# A nanobody at the surface of quinol monooxygenase YgiN

The target was the quinol monooxygenase YgiN from Bacillales.

Target sequence: MLTIIAKMIAKEGKEEETFQVLKKLIKPTQEEDGNILYNLHRQPDNPKAFFFYEVWASEEAFQAHTQSEHILRYREKMSDLLDEREVYPLSKID

Starting nanobody, numbered sequentially rather than by an antibody scheme: EVQLVESGGGLVEAGGSLRLSCVASGLTSSIKAYAWFRQVPGQEREFVSHIWTLGGWTYYADSVKGRFTISRDNAKNAMYLQMNELKPDDTAVYYCAAGETYRTLRGGEGPYDFWGQGTQVTVSS

Computed backbone of the complex, before any changes:
């Protein structure tokens, strides 16, 4: 199993548009083969900060996700919306 | 330590193509991202593209989007930049860079921990 935490920091003034774009990823991603969990979080005291908490059955399932139509459409918008993006691939301890 | 060696630069006419290569050696297991930057003498270094080793996630500067394609071969510790439809404005020294995190900052810049020596690309009009 592969755990992913993805951090996105929206550009100043792009917080609401970023929220709406990221929100549209949730249902299509949850319908992908090998997705176990895909939840969007917003940091309460920083409206620019968004986090996905993701669990995938395999690295191959995650690789397929990165090439999906809904991710490719999001990728087209990233440079207009985000100041920063960081991804933490994790292994669960225990 | 990680060392990066670029190759594939040269002289090409406008509208032509080149493929740049970057081969990593040394302690390469920590590399999470590869990037290409370019620099015209007397100007600031400009981000071109990056690719992450996880998921093949790519990002391109607007000036090269649709014309350049970044790719990698993890087995060879190599990264490539296919440059199509070249323009005189693409003339620069191209640098390979590598970083130890999956992170994209404003304009695709850093952090990158390792840098190559550069390869010259010259596009004639």
């Amino acid at each position: 199993m592969l755990t992913i935490i993805a951090k996105m920091i929206a550009k100043e003034g792009k917080e609401e548009e970023t929220f709406q774009v990221l929100k549209k990823l949730i249902k299509p991603t949850q319908e992908e083969d090998g997705n176990i969990l895909y939840n969007l979080h917003r940091q309460p005291d920083n409206p620019k900060a968004f986090f996905f908490y993701e669990v995938w059955a395999s690295e191959e399932a995650f690789q397929a996700h990165t090439q999906s139509e809904h991710i490719l459409r999001y990728r087209e918008k990233m440079s207009d919306l985000l100041d920063e993006r960081e991804v933490y691939p994790l292994s669960k301890i225990d | 330590e990680v060392q990066l060696v670029e190759s594939g630069g040269g002289l090409v006419e406008a509208g032509g193509s080149l493929r740049l290569s970057c081969v990593a050696s040394g302690l390469t297991s920590s590399i999470k991202a590869y990037a290409w930057f370019r620099q015209v003498p007397g100007q600031e270094r400009e981000f071109v593209s990056h690719i992450w080793t996880l998921g093949g996630w790519t990002y391109y500067a607007d000036s090269v989007k649709g014309r350049f394609t970044i790719s990698r071969d993890n087995a060879k510790n190599a990264m490539y930049l296919q440059m199509n439809e070249l323009k005189p404005d693409d003339t620069a020294v191209y640098y390979c860079a590598a970083g130890e995190t999956y992170r994209t900052l404003r304009g695709g810049e850093g952090p990158y921990d390792f840098w190559g020596q550069g390869t010259q690309v010259t596009v004639s009009s």

All structures and outcomes here came from computed predictions of the interface, not from measurements of binding.

## The CDR2 loop and the CDR3 salt bridge

In the first mutant, G to S at binder position 55 was predicted to be strongly unfavorable for binding. In the starting design, this CDR2 glycine made a backbone hydrogen bond to T66 on a target helix. The mutant could not be placed reliably on the target, so its contacts offered no explanation. The starting design remained the parent, the best design so far and the basis for the next mutant.

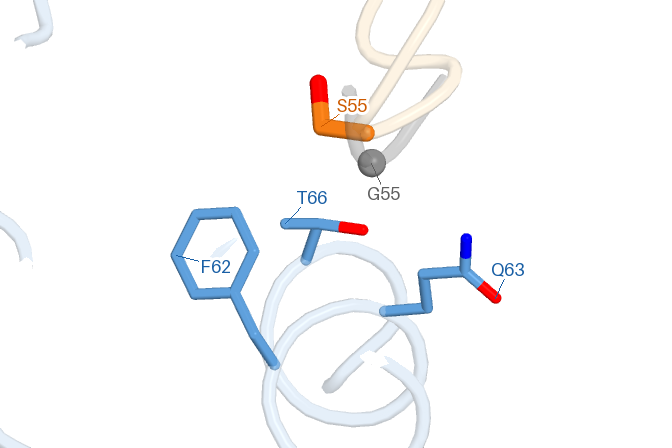
G to S at position 55, overlaid on the parent's pose near target F62, Q63 and T66, with the old residue gray, the new one orange and the target's residues blue. Dashes in these pictures mark polar contacts in a single prediction; the description keeps to bonds found in a majority of the models.

Versus the parent, a mutant combining W to D at position 52 with R to K at position 103 was predicted to bind better. W52 in CDR2 had rested on target R85 and V87, whereas D52 made no lasting contact. In CDR3, K103 kept the salt bridge to target E84 and the contact with E86, and also packed against E84. Binder L54 gained a backbone hydrogen bond to target Q63. Neither change could be credited alone, and both were carried forward.

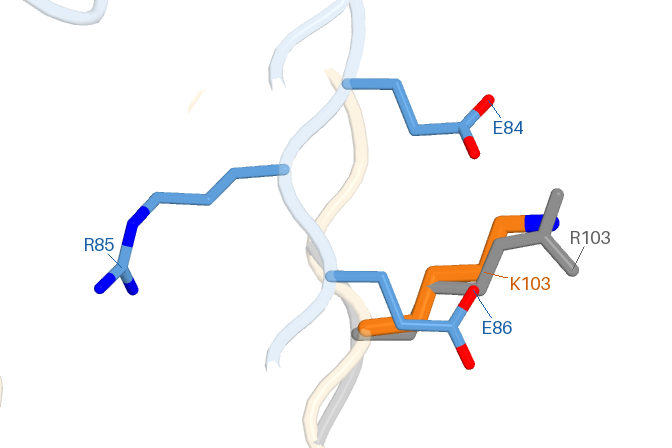
R to K at position 103, beside target E84, R85 and E86.

In the modelled complex, the mutant with L to V at position 54 bound far less favorably than the parent. This CDR2 leucine had lain against target F62 and P89, and with valine no dependable binding arrangement emerged. Valine is also hydrophobic, but it is shorter and branches nearer the backbone, so it may have failed to reach this nonpolar patch.

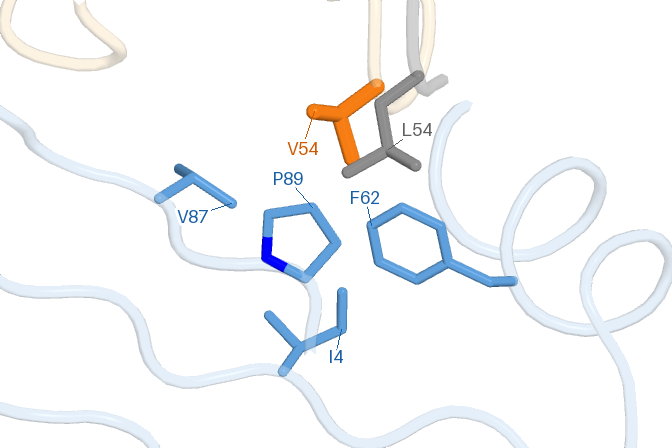
L to V at position 54, with target I4, F62, V87 and P89.

The change of T to K at position 104 was judged highly detrimental to predicted binding. T104 in CDR3 had paired backbone to backbone with target R85 and made a further hydrogen bond to that residue's main chain. The mutant had no well-defined placement. A long, charged side chain may have been hard to accommodate where the two backbones met.

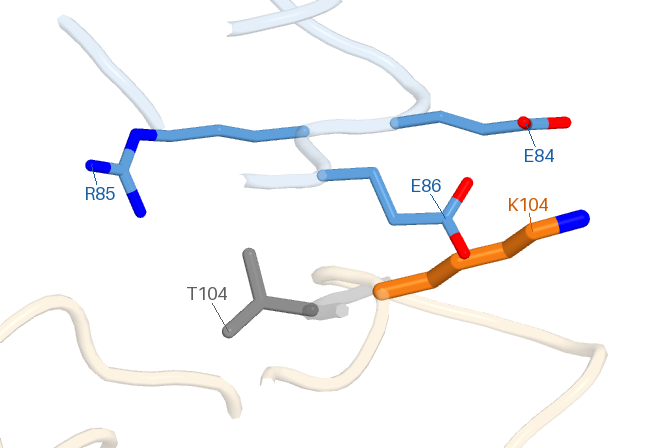
T to K at position 104, alongside target E84, R85 and E86.

After W to N at position 57, the expected affinity for the target was much lower. The CDR2 tryptophan had spanned target T66, I71, Y74, R75, M78 and R85, and without it the model found no convincing complex. A small polar amide probably could not replace the broad surface that the indole ring laid against these residues.

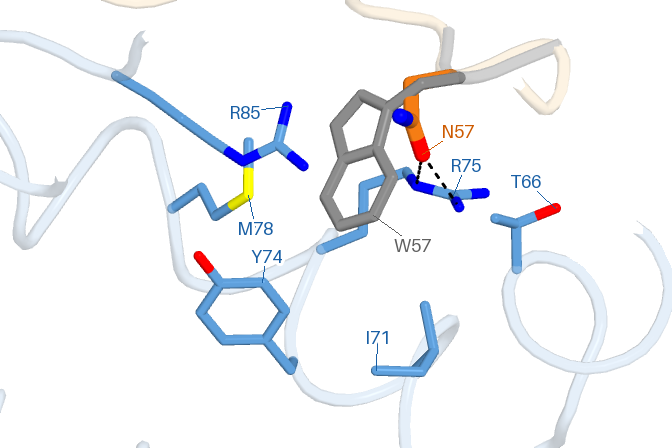
W to N at position 57, among target T66, I71, Y74, R75, M78 and R85.

## CDR3 along the target strand

The mutant with Y to M at position 102 underperformed the parent in predicted binding. Y102 had packed against target V87 and P89 while hydrogen bonding to V87, backbone to backbone. Methionine kept both packing contacts but lost the bond, suggesting that the rigid aromatic ring helped hold the loop in register with the strand.

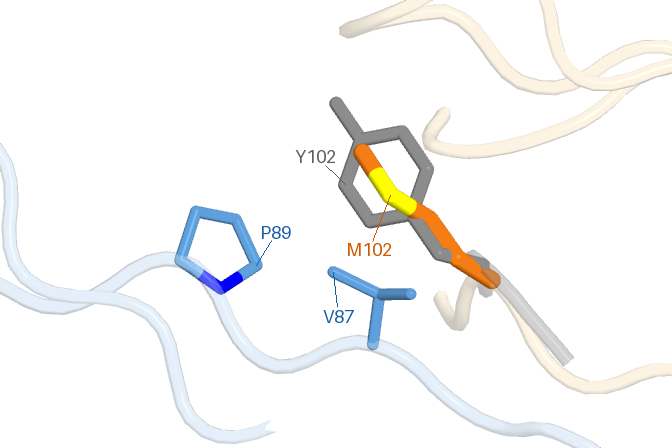
Y to M at position 102, next to target V87 and P89.

The change of T to F at position 101 was computed to be unfavorable for binding. Threonine had only grazed target E86, and phenylalanine found no stable partner. Elsewhere, the backbone hydrogen bond of binder G55 moved from target T66 to R75. Binder L54 and L105 gained packing against target V87 and M78, respectively, while binder Y59 lost its packing against M78 and binder K103 against E84. The bulky ring may therefore have acted indirectly, by shifting how the loops sat.

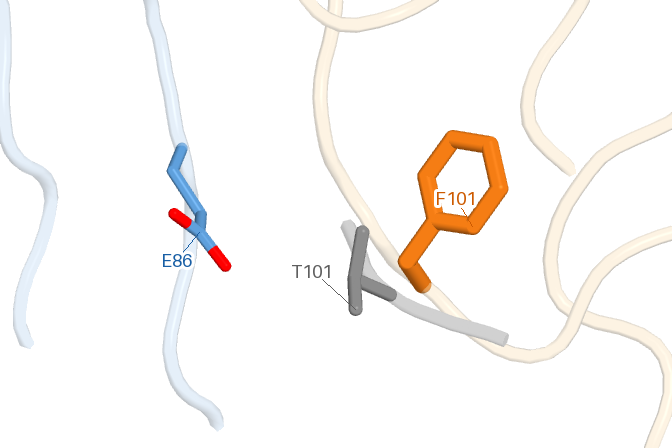
T to F at position 101, with target E86.

Compared with the parent, the mutant with L to N at position 105 was predicted to bind about equally well. Leucine had leaned on target E84, whereas asparagine only brushed D83 and E84, and binder L54 lost its hydrogen bond to target Q63. The leucine's packing apparently contributed little at this acidic spot. The change was not kept.

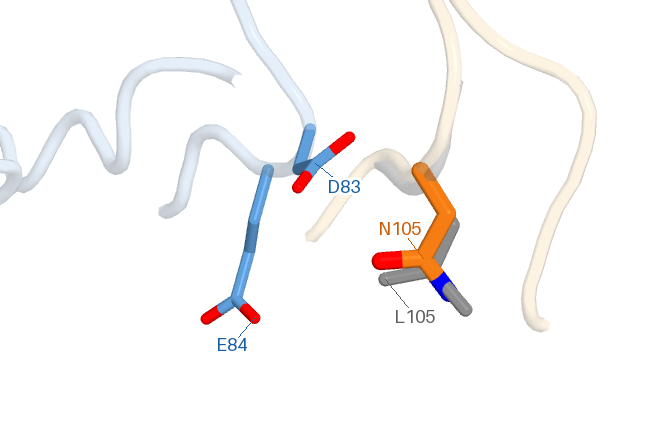
L to N at position 105, near target D83 and E84.

## CDR2 against the target helices

In the computed complex, the mutant with Y to T at position 59 bound about as favorably as the parent. Tyrosine's contact with target M78 gave way to a marginal one between threonine and target R75. The ring's packing thus seemed dispensable in this setting, but with nothing gained the parent was retained.

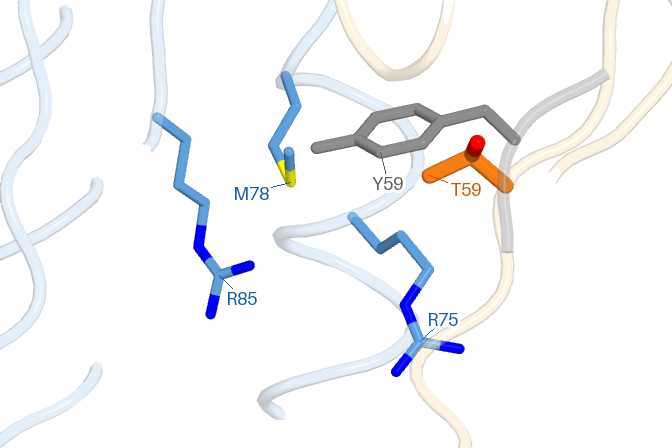
Y to T at position 59, with target R75, M78 and R85.

G to S at position 55, now made in the parent carrying D52 and K103, was judged highly beneficial to predicted binding. The glycine backbone had hydrogen bonded to target T66 and Q67; serine kept the bond to Q67 and packed against T66. Binder W57 gained a hydrogen bond to the backbone of target T66 while losing contact with Y74, and binder R106 came up against the similarly charged target K11.

This mutant became the parent. The same change had fared very poorly alongside W52 and R103, so its effect depended on one or both of those positions. Removing the bulky W52 may have let CDR2 settle in a way that suited serine.

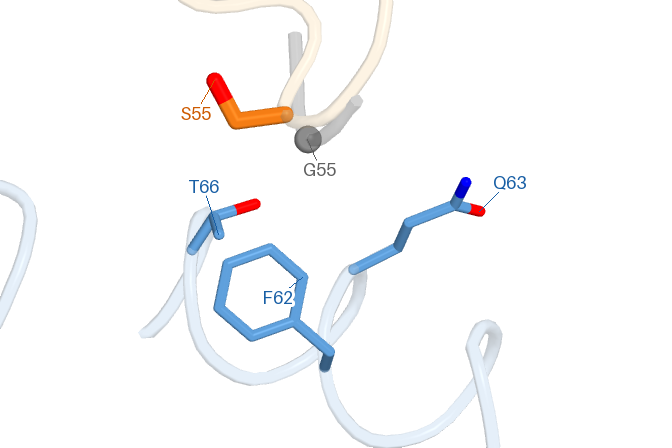
G to S at position 55, beside target F62, Q63 and T66.

## The acidic strand and the rim of the interface

After K to R at position 103 together with T to S at position 104, the predicted affinity was much lower. R103 kept the salt bridge to target E84 and the contact with E86, although it no longer packed against E84. S104 kept the backbone pairing with target R85 and added a hydrogen bond to its main chain. The charge of binder R106 also moved away from target K11. These modest differences did not explain so large a loss, and neither change could be blamed alone.

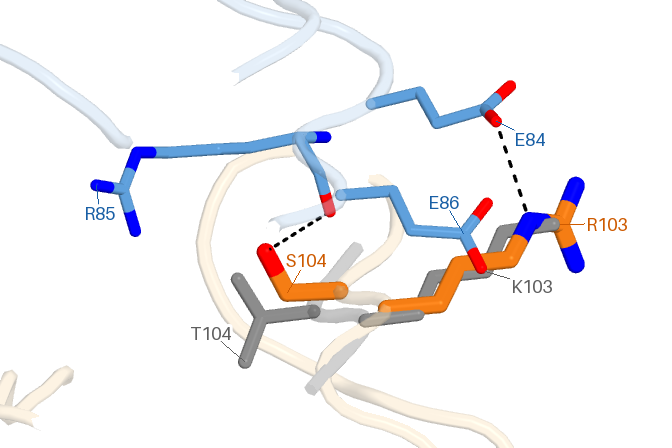
K to R at position 103 and T to S at position 104, with target E84, R85 and E86.

The mutant with G to A at position 108 fell far short of the parent in predicted binding. Neither residue at this CDR3 position made steady contact with the target, and the only contact lost was between binder R106 and target K11. Glycine can adopt backbone angles that alanine disfavors, so the cost may have lain in the shape of the loop.

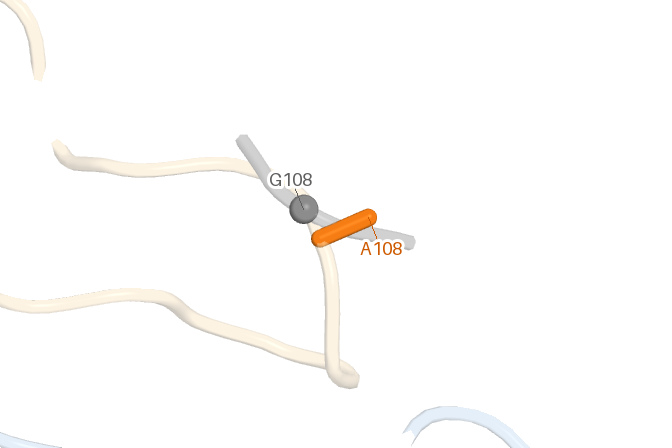
G to A at position 108, with no target residue near enough to be shown.

The change of L to K at position 105 was predicted to be strongly unfavorable for binding. Lysine gave up leucine's packing against target E84 and merely skimmed D83 and E84, forming no salt bridge. In CDR2, hydrogen bonds from W57 to target T66 and from T58 to target R75 disappeared. Since asparagine had been tolerated in an earlier parent, lysine's length or charge was a likelier cause than the lost packing.

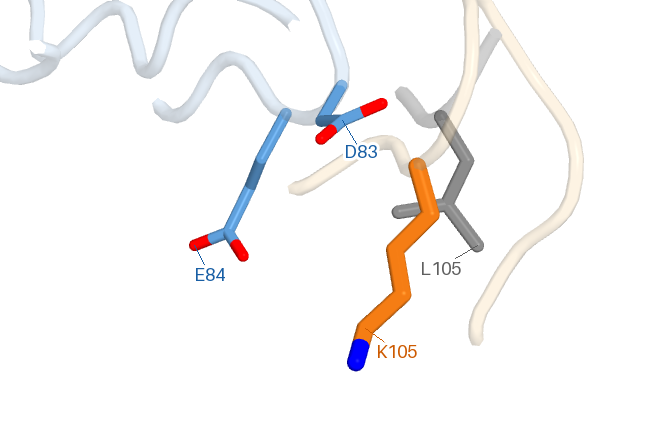
L to K at position 105, close to target D83 and E84.

Versus the parent, the mutant with Y to R at position 59 was expected to bind far worse. Tyrosine had lightly touched target R75 and M78, while arginine held no contact, and binder R106 drew away from target K11. A positive charge near target R75 may have been unwelcome, though the contacts did not establish a cause.

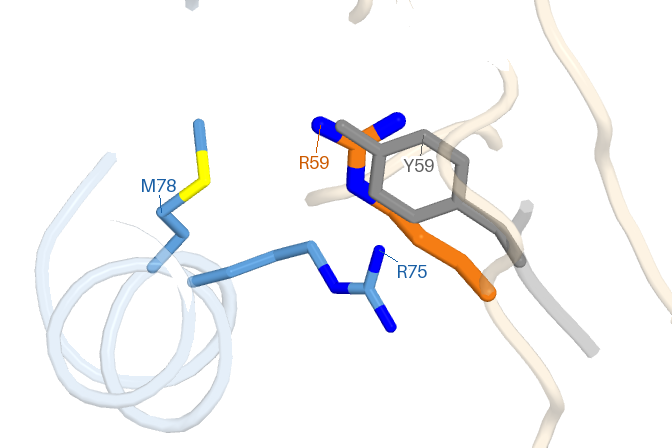
Y to R at position 59, with target R75 and M78.

When modelled with the target, the mutant combining Y to D at position 102 and L to R at position 105 bound far less favorably than the parent. No reliable complex was obtained. The changes removed both the ring that lay on target V87 and P89 and the leucine next to target E84. Aspartate is a poor match for a nonpolar patch, and arginine resembles the lysine already tried at 105, so either could have contributed.

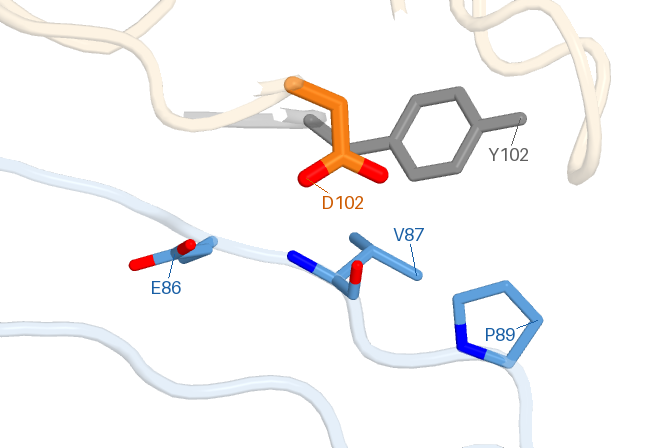
Y to D at position 102, near target E86, V87 and P89.

The change of R to D at position 106 was judged beneficial to predicted binding. This CDR3 arginine had formed a salt bridge with target D83, but it also pressed against the positive target K11. Aspartate formed a salt bridge with K11 instead and preserved the backbone pairing with D83, while binder L105 lost its packing against target E84. Turning repulsion into attraction at K11 plausibly outweighed the lost contacts. This mutant became the parent.

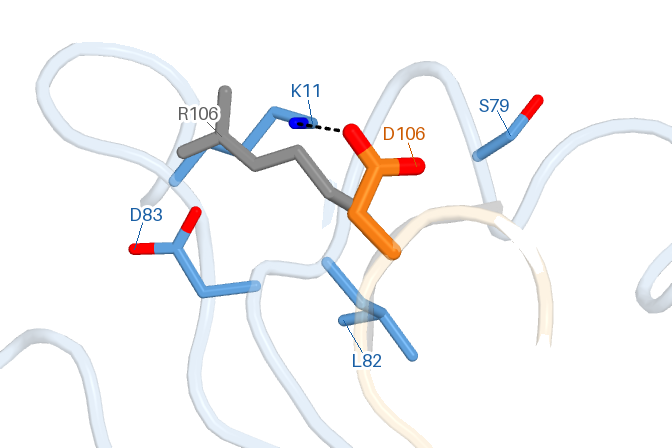
R to D at position 106, among target K11, S79, L82 and D83.

## The CDR2 residues flanking W57

After Y to L at position 59, the computed affinity was much lower. Tyrosine had made only glancing contact with target R75, whereas leucine packed against M78, and CDR3 gained packing against target D83 and E84. However, binder W57 and T58 lost their hydrogen bonds to target T66 and R75. The added packing seemingly came at the expense of how CDR2 was seated, and Y59 was retained.

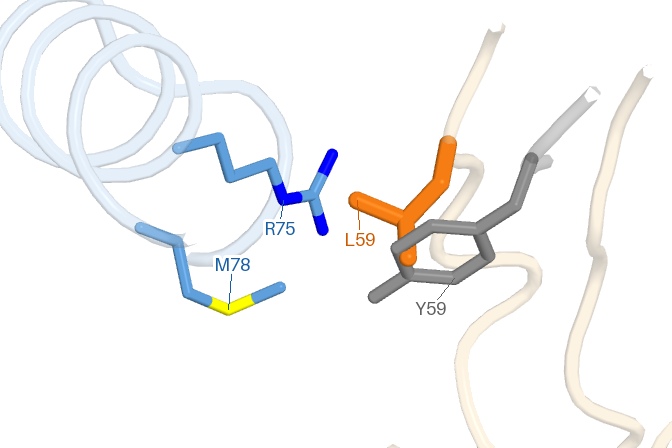
Y to L at position 59, beside target R75 and M78.

The mutant with S to G at position 55 greatly underperformed the parent in predicted binding. Serine had rested against target T66 and made a backbone hydrogen bond to Q67, and the glycine mutant could not be positioned with confidence. This reversal supported the value of serine in designs carrying D52 and K103, and the parent was kept.

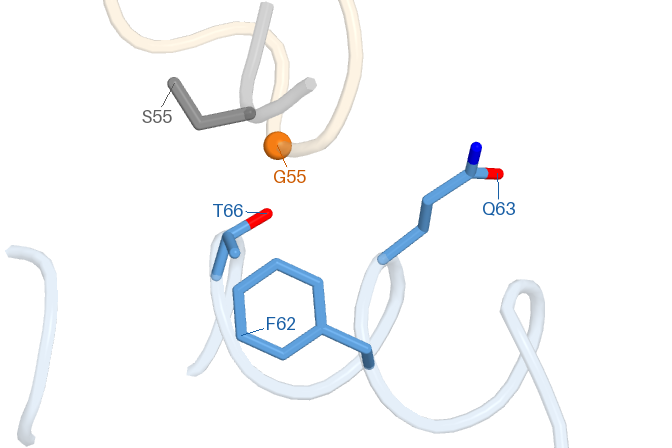
S to G at position 55, with target F62, Q63 and T66.

## The interface as a whole

The best design overall carried W to D at position 52, G to S at position 55, R to K at position 103 and R to D at position 106. It was predicted to bind far better than the starting nanobody, and its interface was modelled with confidence.

Final sequence: EVQLVESGGGLVEAGGSLRLSCVASGLTSSIKAYAWFRQVPGQEREFVSHIDTLSGWTYYADSVKGRFTISRDNAKNAMYLQMNELKPDDTAVYYCAAGETYKTLDGGEGPYDFWGQGTQVTVSS

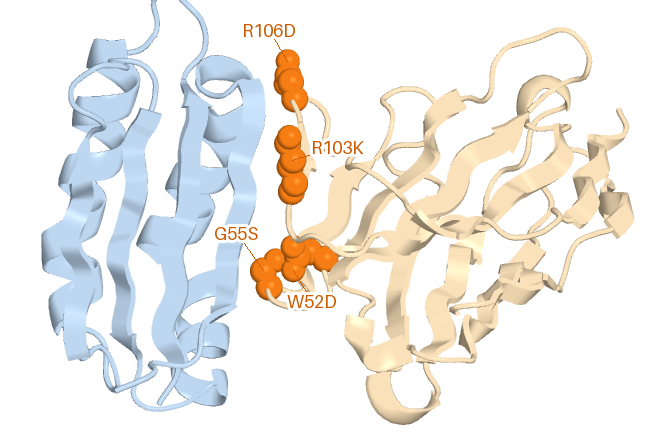
The whole final complex, with the target pale blue, the binder pale orange and the side chains that differ from the start as orange spheres.

On the target's helical surface, the predictions favored a CDR2 that combined hydrophobic packing with hydrogen bonds. This meant leucine at binder position 54 to reach target F62, and tryptophan at 57 to cover target T66, I71, R75, M78 and R85. Serine at 55 suited target T66, but only once D52 and K103 were present. The backbones of binder residues 54, 55 and 58 bonded to target Q63, Q67 and R75.

Along the target strand, the predictions favored a CDR3 whose residues 102, 104 and 106 paired with the backbones of target V87, R85 and D83. The preferred side chains matched their surroundings: an aromatic ring at 102 over target V87 and P89, a positive residue at 103 for target E84, a compact threonine at 104, and a negative residue at 106 for target K11.

The predictions argued against shrinking binder L54 or W57, replacing Y102, adding bulk at 101 or 108, placing lysine at 104 or 105, and pairing R103 with S104. Positions with little target contact were not necessarily free to vary. Small polar residues were tolerated at 59 and 105 in an earlier parent, yet arginine or leucine at 59 and lysine at 105 were costly in later ones, so the predictions favored judging each change in the design that would carry it.